Nanobody Edits Against a DUF3037 Domain-Containing Protein

The target is a DUF3037 domain-containing protein from Bacteroidota.

Target sequence: MQGKHLFEYSIIRYVPKVERGEAINLGIIMFCKELGYLKLKYKLDKVRLRAFHCDADIDNLEMHLRSFELVSIGDETAFGIASLEQTFRFRWLASKRSTILQTSEIHPGFCDDPDEMLAHLFKELVDC

Starting nanobody, numbered sequentially from its first residue: QVQLQESGGGLVQAGSSLRLACAATGSDIEFFAMGWYRQAPGKQRGMVAIILSNGDPGYADSVKGRFTISRDNAKNTVYLQMNSLKPEDTATYYCHAVNDDDAAFYIGEYGYWGQGTQVTVSS

Predicted starting complex, target first:
Amino acid sequence: MQGKHLFEYSIIRYVPKVERGEAINLGIIMFCKELGYLKLKYKLDKVRLRAFHCDADIDNLEMHLRSFELVSIGDETAFGIASLEQTFRFRWLASKRSTILQTSEIHPGFCDDPDEMLAHLFKELVDC
Amino acid sequence: QVQLQESGGGLVQAGSSLRLACAATGSDIEFFAMGWYRQAPGKQRGMVAIILSNGDPGYADSVKGRFTISRDNAKNTVYLQMNSLKPEDTATYYCHAVNDDDAAFYIGEYGYWGQGTQVTVSS
């Protein structure tokens, strides 16, 4: 517990067919309220995704991820959820869904530098 | 395919309370984020309150502590309890529904809208 800031994260997962029970990790959503930090890091590796699901619609997947990214950034003049406070936006991003993008339960931790922690989590949980 | 019908608007004096209701037909709202927006003449439509499918509410700063959004999925209805009404709350109030699964659409005016109900607060 030498980290100075409480953070929370969720894993973004691609679930092309819910009935198959198969998922692949695409990215991390990380929130640190104390620092006003809400950031999403993802990677769309076409070869890996097509090996996982041969009919993967990469453009559609990217559209969903771009929307998640816009919500994570927020905009006080935006319409809808993107205009709300950061904590609410994180809760929405991390909420359970029945789409091709799903998220893991929220995991807490402590960090000194949230960008370094995000890169570390991404390497350990997403990247090969 | 989702139709939303608001009710409960009217003319009231400052300090009064009103309860708006939005009844949905065509789909179960269980998987929808529901919301209330308002528009005064000459202004853009602004968010008032949103309630997620899991029941978590969010509020505009101008109404925090005075307004409460709630949902009753069994009645397929969402409510806005408006207490301590002020003249600046005067507006047409619109119900909004968007499927939580359509994250890509939260940035624009995607989803389904009601026809609106007028709330007028006199001083």

Every structure here is a computed model, and each ranking of one design against another comes from predicted interface quality, not from a binding measurement.

1. What happens when G108E puts a charged side chain near the end of CDR3, where the binder's glycine only grazes the target's F79? The mutant comes out level with the working design in the prediction, so G108 stays. E108 now lies against F79, but binder residues I107 and E109 lose their packing on the target's L70 and F79. The new contact is probably offset by those losses.

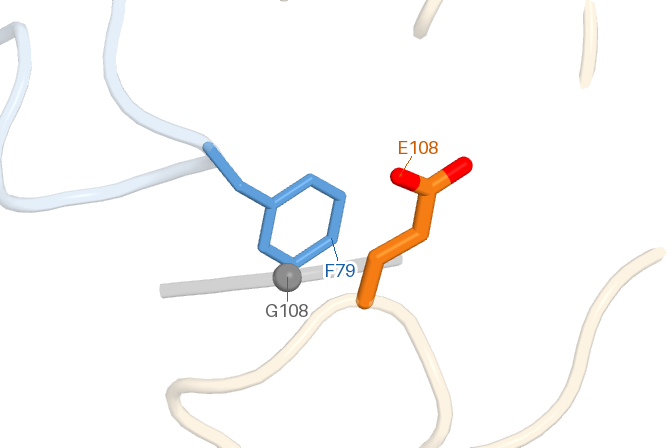
Close-up of G108E beside the target's F79, with the old side chain in gray, the new one in orange and the target in blue. In every panel, a dashed line is a polar contact in that particular model; the discussion ignores those that don't recur across predictions.

2. Does a larger hydrophobic side chain help at A103, a CDR3 residue that packs on the target's W92? The edit is A103L. Neither design leads in the prediction, and the alanine is kept. L103 holds on to W92 and also reaches the target's F68, as a bulkier greasy side chain plausibly would, while the binder's E109 lets go of F79. One contact comes and another goes.

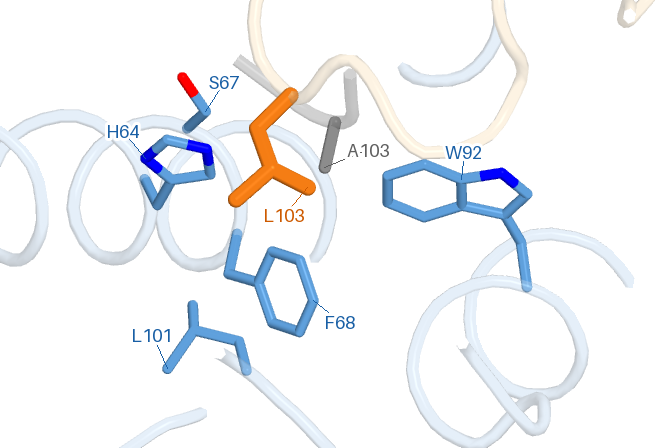
Close-up of A103L, with the target's H64, S67, F68, W92 and L101 drawn.

3. Can two aromatics replace a pair of smaller residues? This mutant carries I50Y in CDR2, where the isoleucine packs on the target's I81, and D101W in CDR3, where the aspartate hydrogen-bonds to S98 (side chain and backbone) and packs on S98 and T99. It comes out behind in the prediction and is dropped. The model settles on no reliable placement for either new residue, so there are no new contacts to read. Bulky tryptophan is probably a poor stand-in for a small, charged aspartate, but the two edits can't be judged separately.

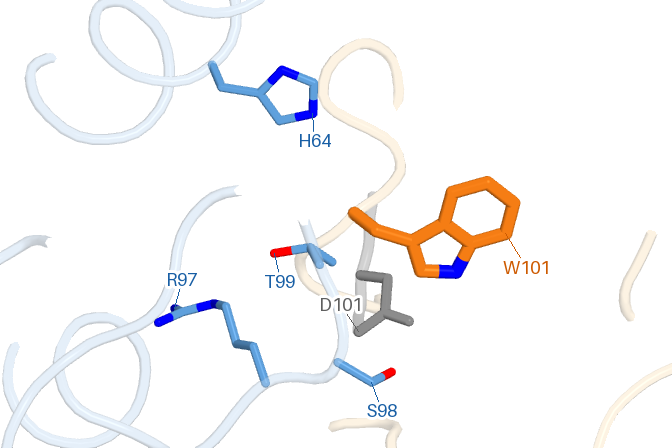
Close-up of D101W, with the target's H64, R97, S98 and T99 drawn.

4. What if the acids in CDR3 are lengthened and A103 is enlarged again? The edits are D100E, D101E and A103L. D100 only skims the target's W92 and R97, D101 has its bonds and packing at S98 and T99, and A103 sits on W92. The prediction puts this mutant level, and the working design stands. E100 still only skims the surface, and E101 keeps its packing on S98 but loses the hydrogen bonds. L103 spreads over H64, F68, W92 and the target's own L101, and the binder's D56 gains a salt bridge to R91. Gains and losses plausibly cancel.

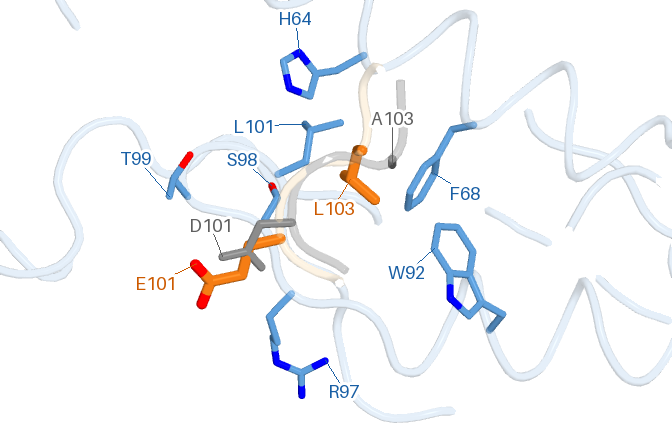
Close-up of A103L and D101E, with the target's H64, F68, W92, R97, S98, T99 and L101 drawn.

5. Could hydrophobic side chains do better than two aspartates? D56F changes a CDR2 residue that just brushes the target's F88 and R91, and D101I changes the CDR3 residue bonded to S98. The mutant falls behind in the prediction, and neither edit is kept. Neither new side chain is placed reliably. Isoleucine's side chain cannot hydrogen-bond to S98, a likely handicap, though D56F may share the blame.

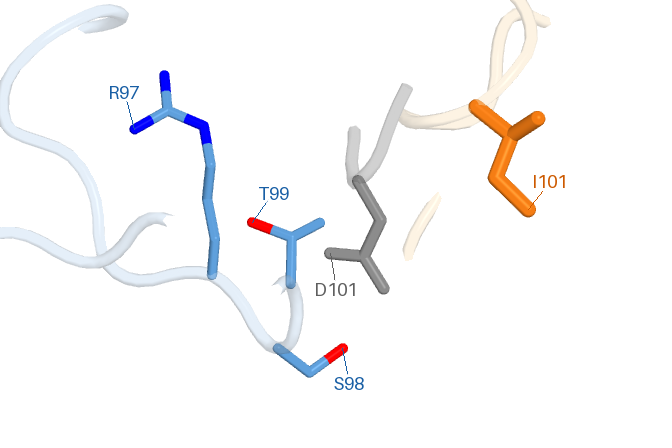
Close-up of D101I, with the variant laid onto the earlier design's pose and the target's R97, S98 and T99 drawn.

6. Does D101 need its negative charge? D101N keeps the size nearly constant and removes the charge from a residue that bonds to S98 and packs on S98 and T99. In the prediction there is nothing to choose between the two, and the aspartate remains. N101 still hydrogen-bonds to the S98 side chain and packs on T99, but loses the bond to the S98 backbone. Asparagine is polar and similar in size, which probably explains why it is tolerated.

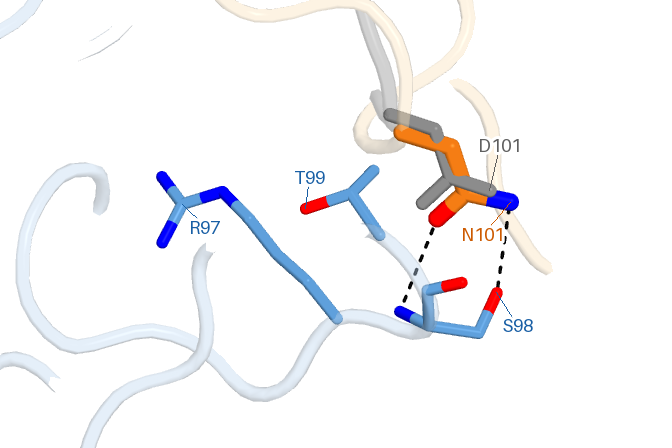
Close-up of D101N, with the target's R97, S98 and T99 drawn.

7. Would threonine, smaller but still polar, serve at the same place? Here D101T is paired with D56V, which replaces the CDR2 aspartate that brushes F88 and R91. The pair comes out behind in the prediction, and the working design is unchanged. Neither V56 nor T101 has a reliable placement, so the contacts don't explain the result or say which edit matters more.

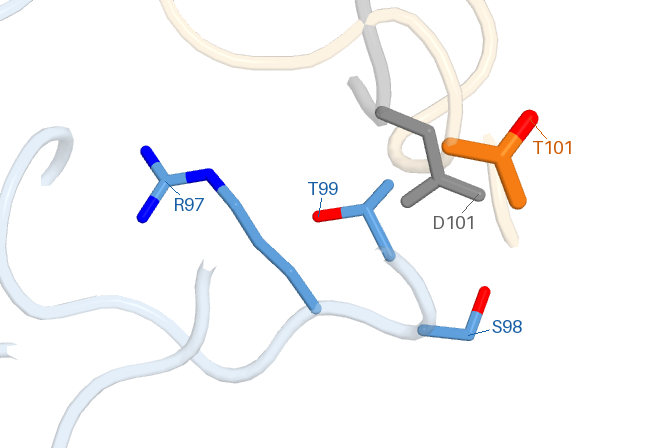
Close-up of D101T, with the target's R97, S98 and T99 drawn.

8. What does a large aromatic do at A104, in the middle of CDR3? The alanine packs on the target's M63, and its backbone hydrogen-bonds to S67. A104Y is joined by G108E, the edit already tried alone. This mutant comes out ahead in the prediction, and both edits carry forward. The binder shifts on the target. Y104 packs on H64, F68, R97 and T99, while the E108 side chain hydrogen-bonds to the G80 backbone. Binder residue K64 forms a salt bridge with the target's E85, and Y59 bonds to E85 backbone to backbone. Y37, D101 and Y106 each give up a contact. Since G108E alone made no difference, A104Y probably matters here, perhaps only in combination.

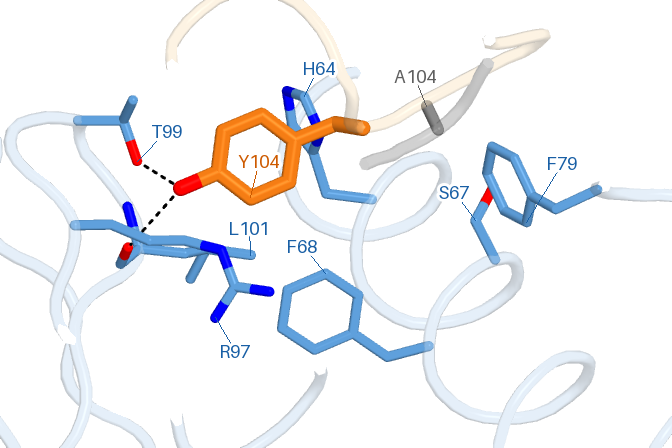
Close-up of A104Y, with the target's H64, S67, F68, F79, R97, T99 and L101 drawn.

9. Can the new arrangement take three more changes? Y59W alters the CDR2 residue whose backbone bonds to E85, Y104F removes a hydroxyl from the new tyrosine, and E108K reverses the charge of the side chain bonded to the G80 backbone. The mutant comes out behind in the prediction, and all three are dropped. The pose shifts again: W59 only grazes L84, F104 has no steady contact, and K108 packs on F79. Other binder residues, Y37, F105 and Y106, gain packing that evidently does not compensate. Which edit does the harm is left open.

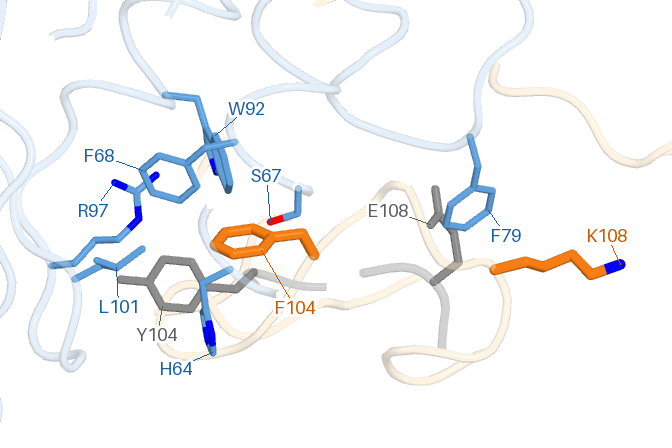
Close-up of Y104F and E108K, with the target's H64, S67, F68, F79, W92, R97 and L101 drawn.

10. Can leucines replace both acids, D101 and E108? D101 hydrogen-bonds to S98 and E108 to the G80 backbone, and the edits are D101L and E108L. The prediction places the mutant behind, and the acids stay. L101 packs on T99 and L108 on F79, but both hydrogen bonds go, as they must with leucine side chains. The shifted pose also loses the binder's Y59 and K64 contacts with E85. Losing polar contacts is a plausible cause, shared between the edits.

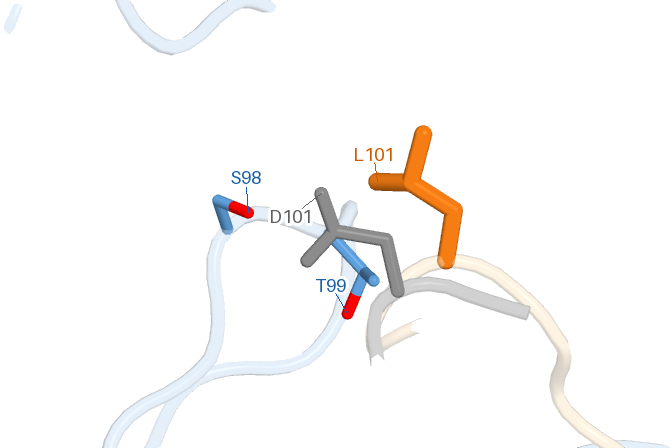
Close-up of D101L, with the target's S98 and T99 drawn.

11. Is tyrosine the best choice at 106, where it now merely grazes F79? Y106L swaps it for a smaller, fully hydrophobic residue. The mutant draws level in the prediction, so the tyrosine is retained. L106 packs among S67, L70, V71 and A82, largely greasy company that suits leucine. Yet the pose moves, and the binder's Y59 loses its bond to E85 while I50 trades F88 for G80. Such losses may hide any benefit.

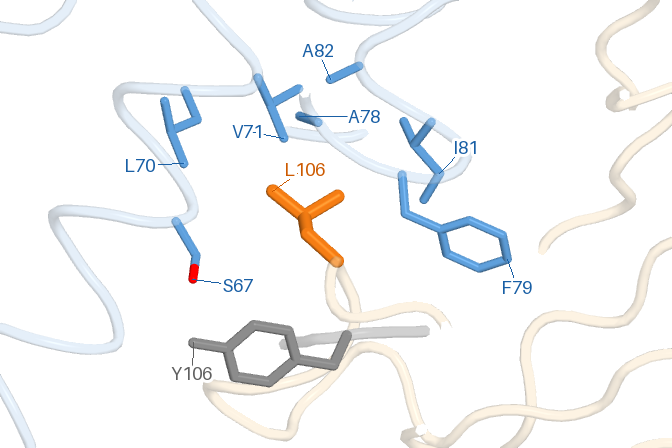
Close-up of Y106L, with the target's S67, L70, V71, A78, F79, I81 and A82 drawn.

12. What if two hydrophobic residues become serines while an acid grows longer? The edits are L52S in CDR2, where the leucine packs on F88 and W92; I107S in CDR3, where the isoleucine grazes F79, G80 and I81; and D100E, at a residue without steady contact. The mutant comes out ahead in the prediction, and all three edits are carried forward. S52 and S107 touch little, but in the shifted pose E100 packs on W92 and hydrogen-bonds to it, and its backbone bonds to K96. The binder's I50 now packs on G80 and L84. The longer acid's reach may help, though the edits are not separated.

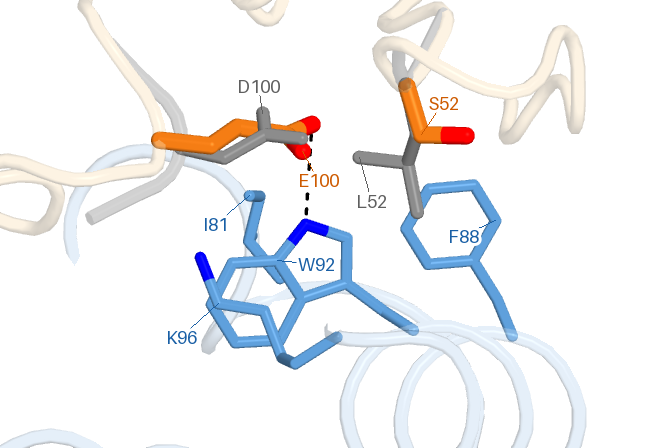
Close-up of D100E and L52S, with the old binder laid onto the new pose and the target's I81, F88, W92 and K96 drawn.

13. Can the two neighboring aromatics of CDR3 be given up? F105 packs on S67, V71 and W92, and Y106, in this new pose, packs on S67 and L70. The edits are F105V and Y106R. Behind in the prediction, the mutant is set aside. V105 retains only a backbone-to-backbone bond with F79, and R106 just skims T77. A smaller side chain and a charged one probably both fill this hydrophobic area poorly.

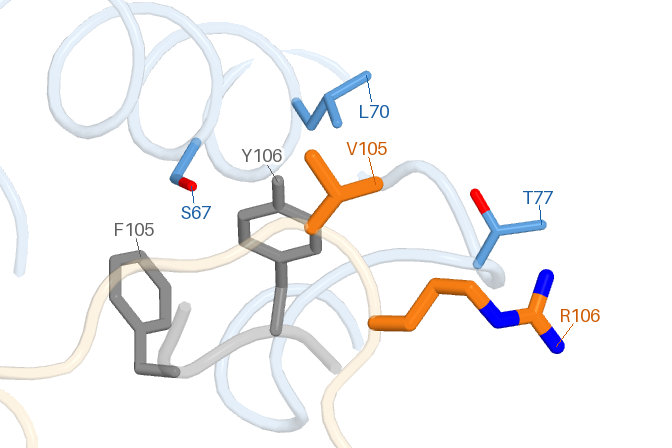
Close-up of F105V and Y106R, with the old binder laid onto the new pose and the target's S67, L70 and T77 drawn.

14. Does Y106L fare any differently now that the background has changed? The tyrosine packs on S67 and L70 this time. The mutant comes out ahead in the prediction, and leucine joins the working design. L106 keeps both contacts and adds V71 and A82, with no other contact reported to change. Here the hydrophobic match seems to come without a cost elsewhere, which shows that an edit's value depends on its surroundings.

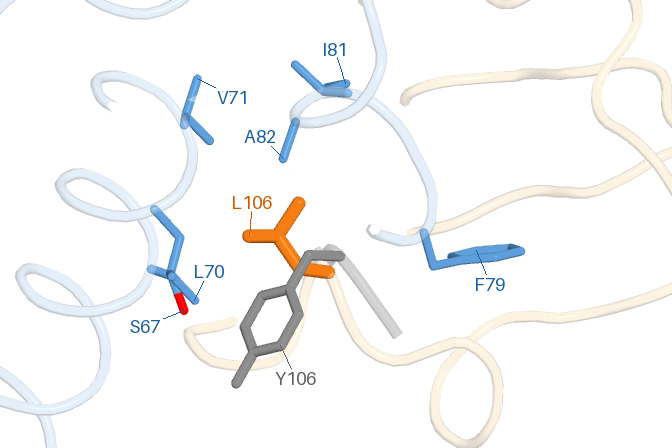
Close-up of Y106L, with the target's S67, L70, V71, F79, I81 and A82 drawn.

15. What does F105 contribute by itself? It packs on S67, F68, V71 and W92, and F105R replaces it with a long, charged side chain. The prediction sets this mutant behind, and the phenylalanine stays. R105 finds no steady contact. A103 and Y104 pick up some packing nearby, while E100 loses its packing on W92. A charged residue is likely a poor match for this mostly hydrophobic surface, and as the only edit it carries the result alone.

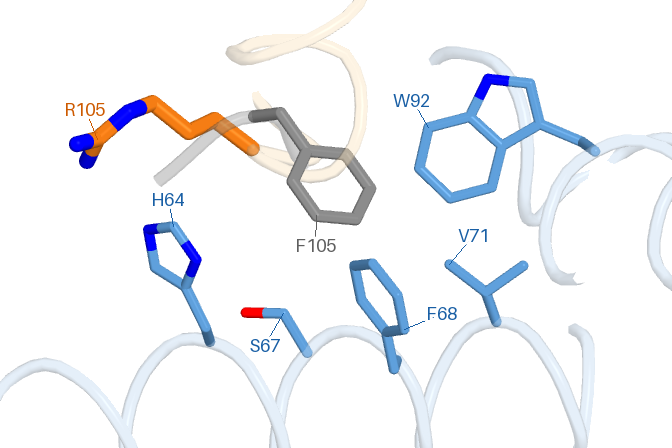
Close-up of F105R, with the target's H64, S67, F68, V71 and W92 drawn.

16. Does adding a hydroxyl in CDR1 matter? F32Y alters a residue with no steady target contact. The two designs tie in the prediction, and F32 is kept. Y32 touches nothing steadily either, which fits the lack of change.

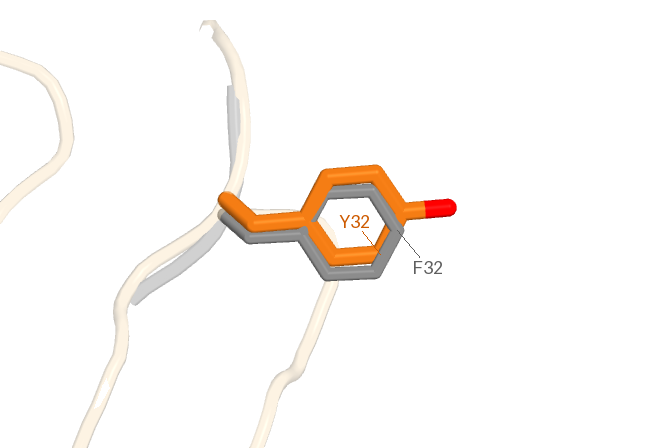
Close-up of F32Y, with no target residue near enough to be drawn.

The overall best is therefore the design carrying L52S, D100E, A104Y, L106 in place of Y106, I107S and G108E, and it comes out far ahead of the starting nanobody in the prediction.

Final design: QVQLQESGGGLVQAGSSLRLACAATGSDIEFFAMGWYRQAPGKQRGMVAIISSNGDPGYADSVKGRFTISRDNAKNTVYLQMNSLKPEDTATYYCHAVNEDDAYFLSEEYGYWGQGTQVTVSS

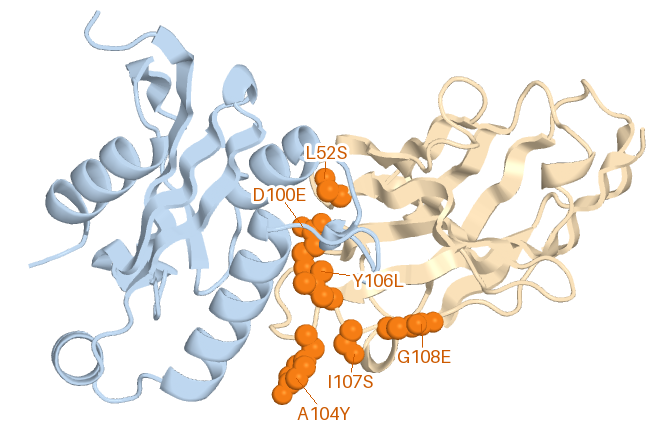
The whole final complex, with the target in pale blue, the binder in pale orange and the side chains that differ from the start as orange spheres.

What does this target want from a binder? The predictions favor a CDR3 that presses hydrophobic side chains onto the helices around S67, F68, L70, V71 and W92. At 105 they favor phenylalanine: arginine alone falls behind, as does valine paired with Y106R. At 106 leucine suits the greasy surroundings, although its advantage appears only in the later background. Position 101 seems to want a small polar residue beside S98 and T99. Aspartate and asparagine rank alike, and glutamate is tolerated in company, whereas tryptophan, isoleucine, threonine and leucine all fall behind, each alongside another edit. Glutamate at 100 can engage W92, and tyrosine at 104 appears useful, but both arrived with other changes. At 108 glutamate is acceptable, while lysine and leucine appear only in mutants that fall behind, even though both pack on F79. A103 tolerates leucine without gaining from it. The predictions advise against charge at 105 and, more tentatively, against swapping D101 for a hydrophobic residue. A new contact is worth counting only after checking what the rest of the interface gives up for it.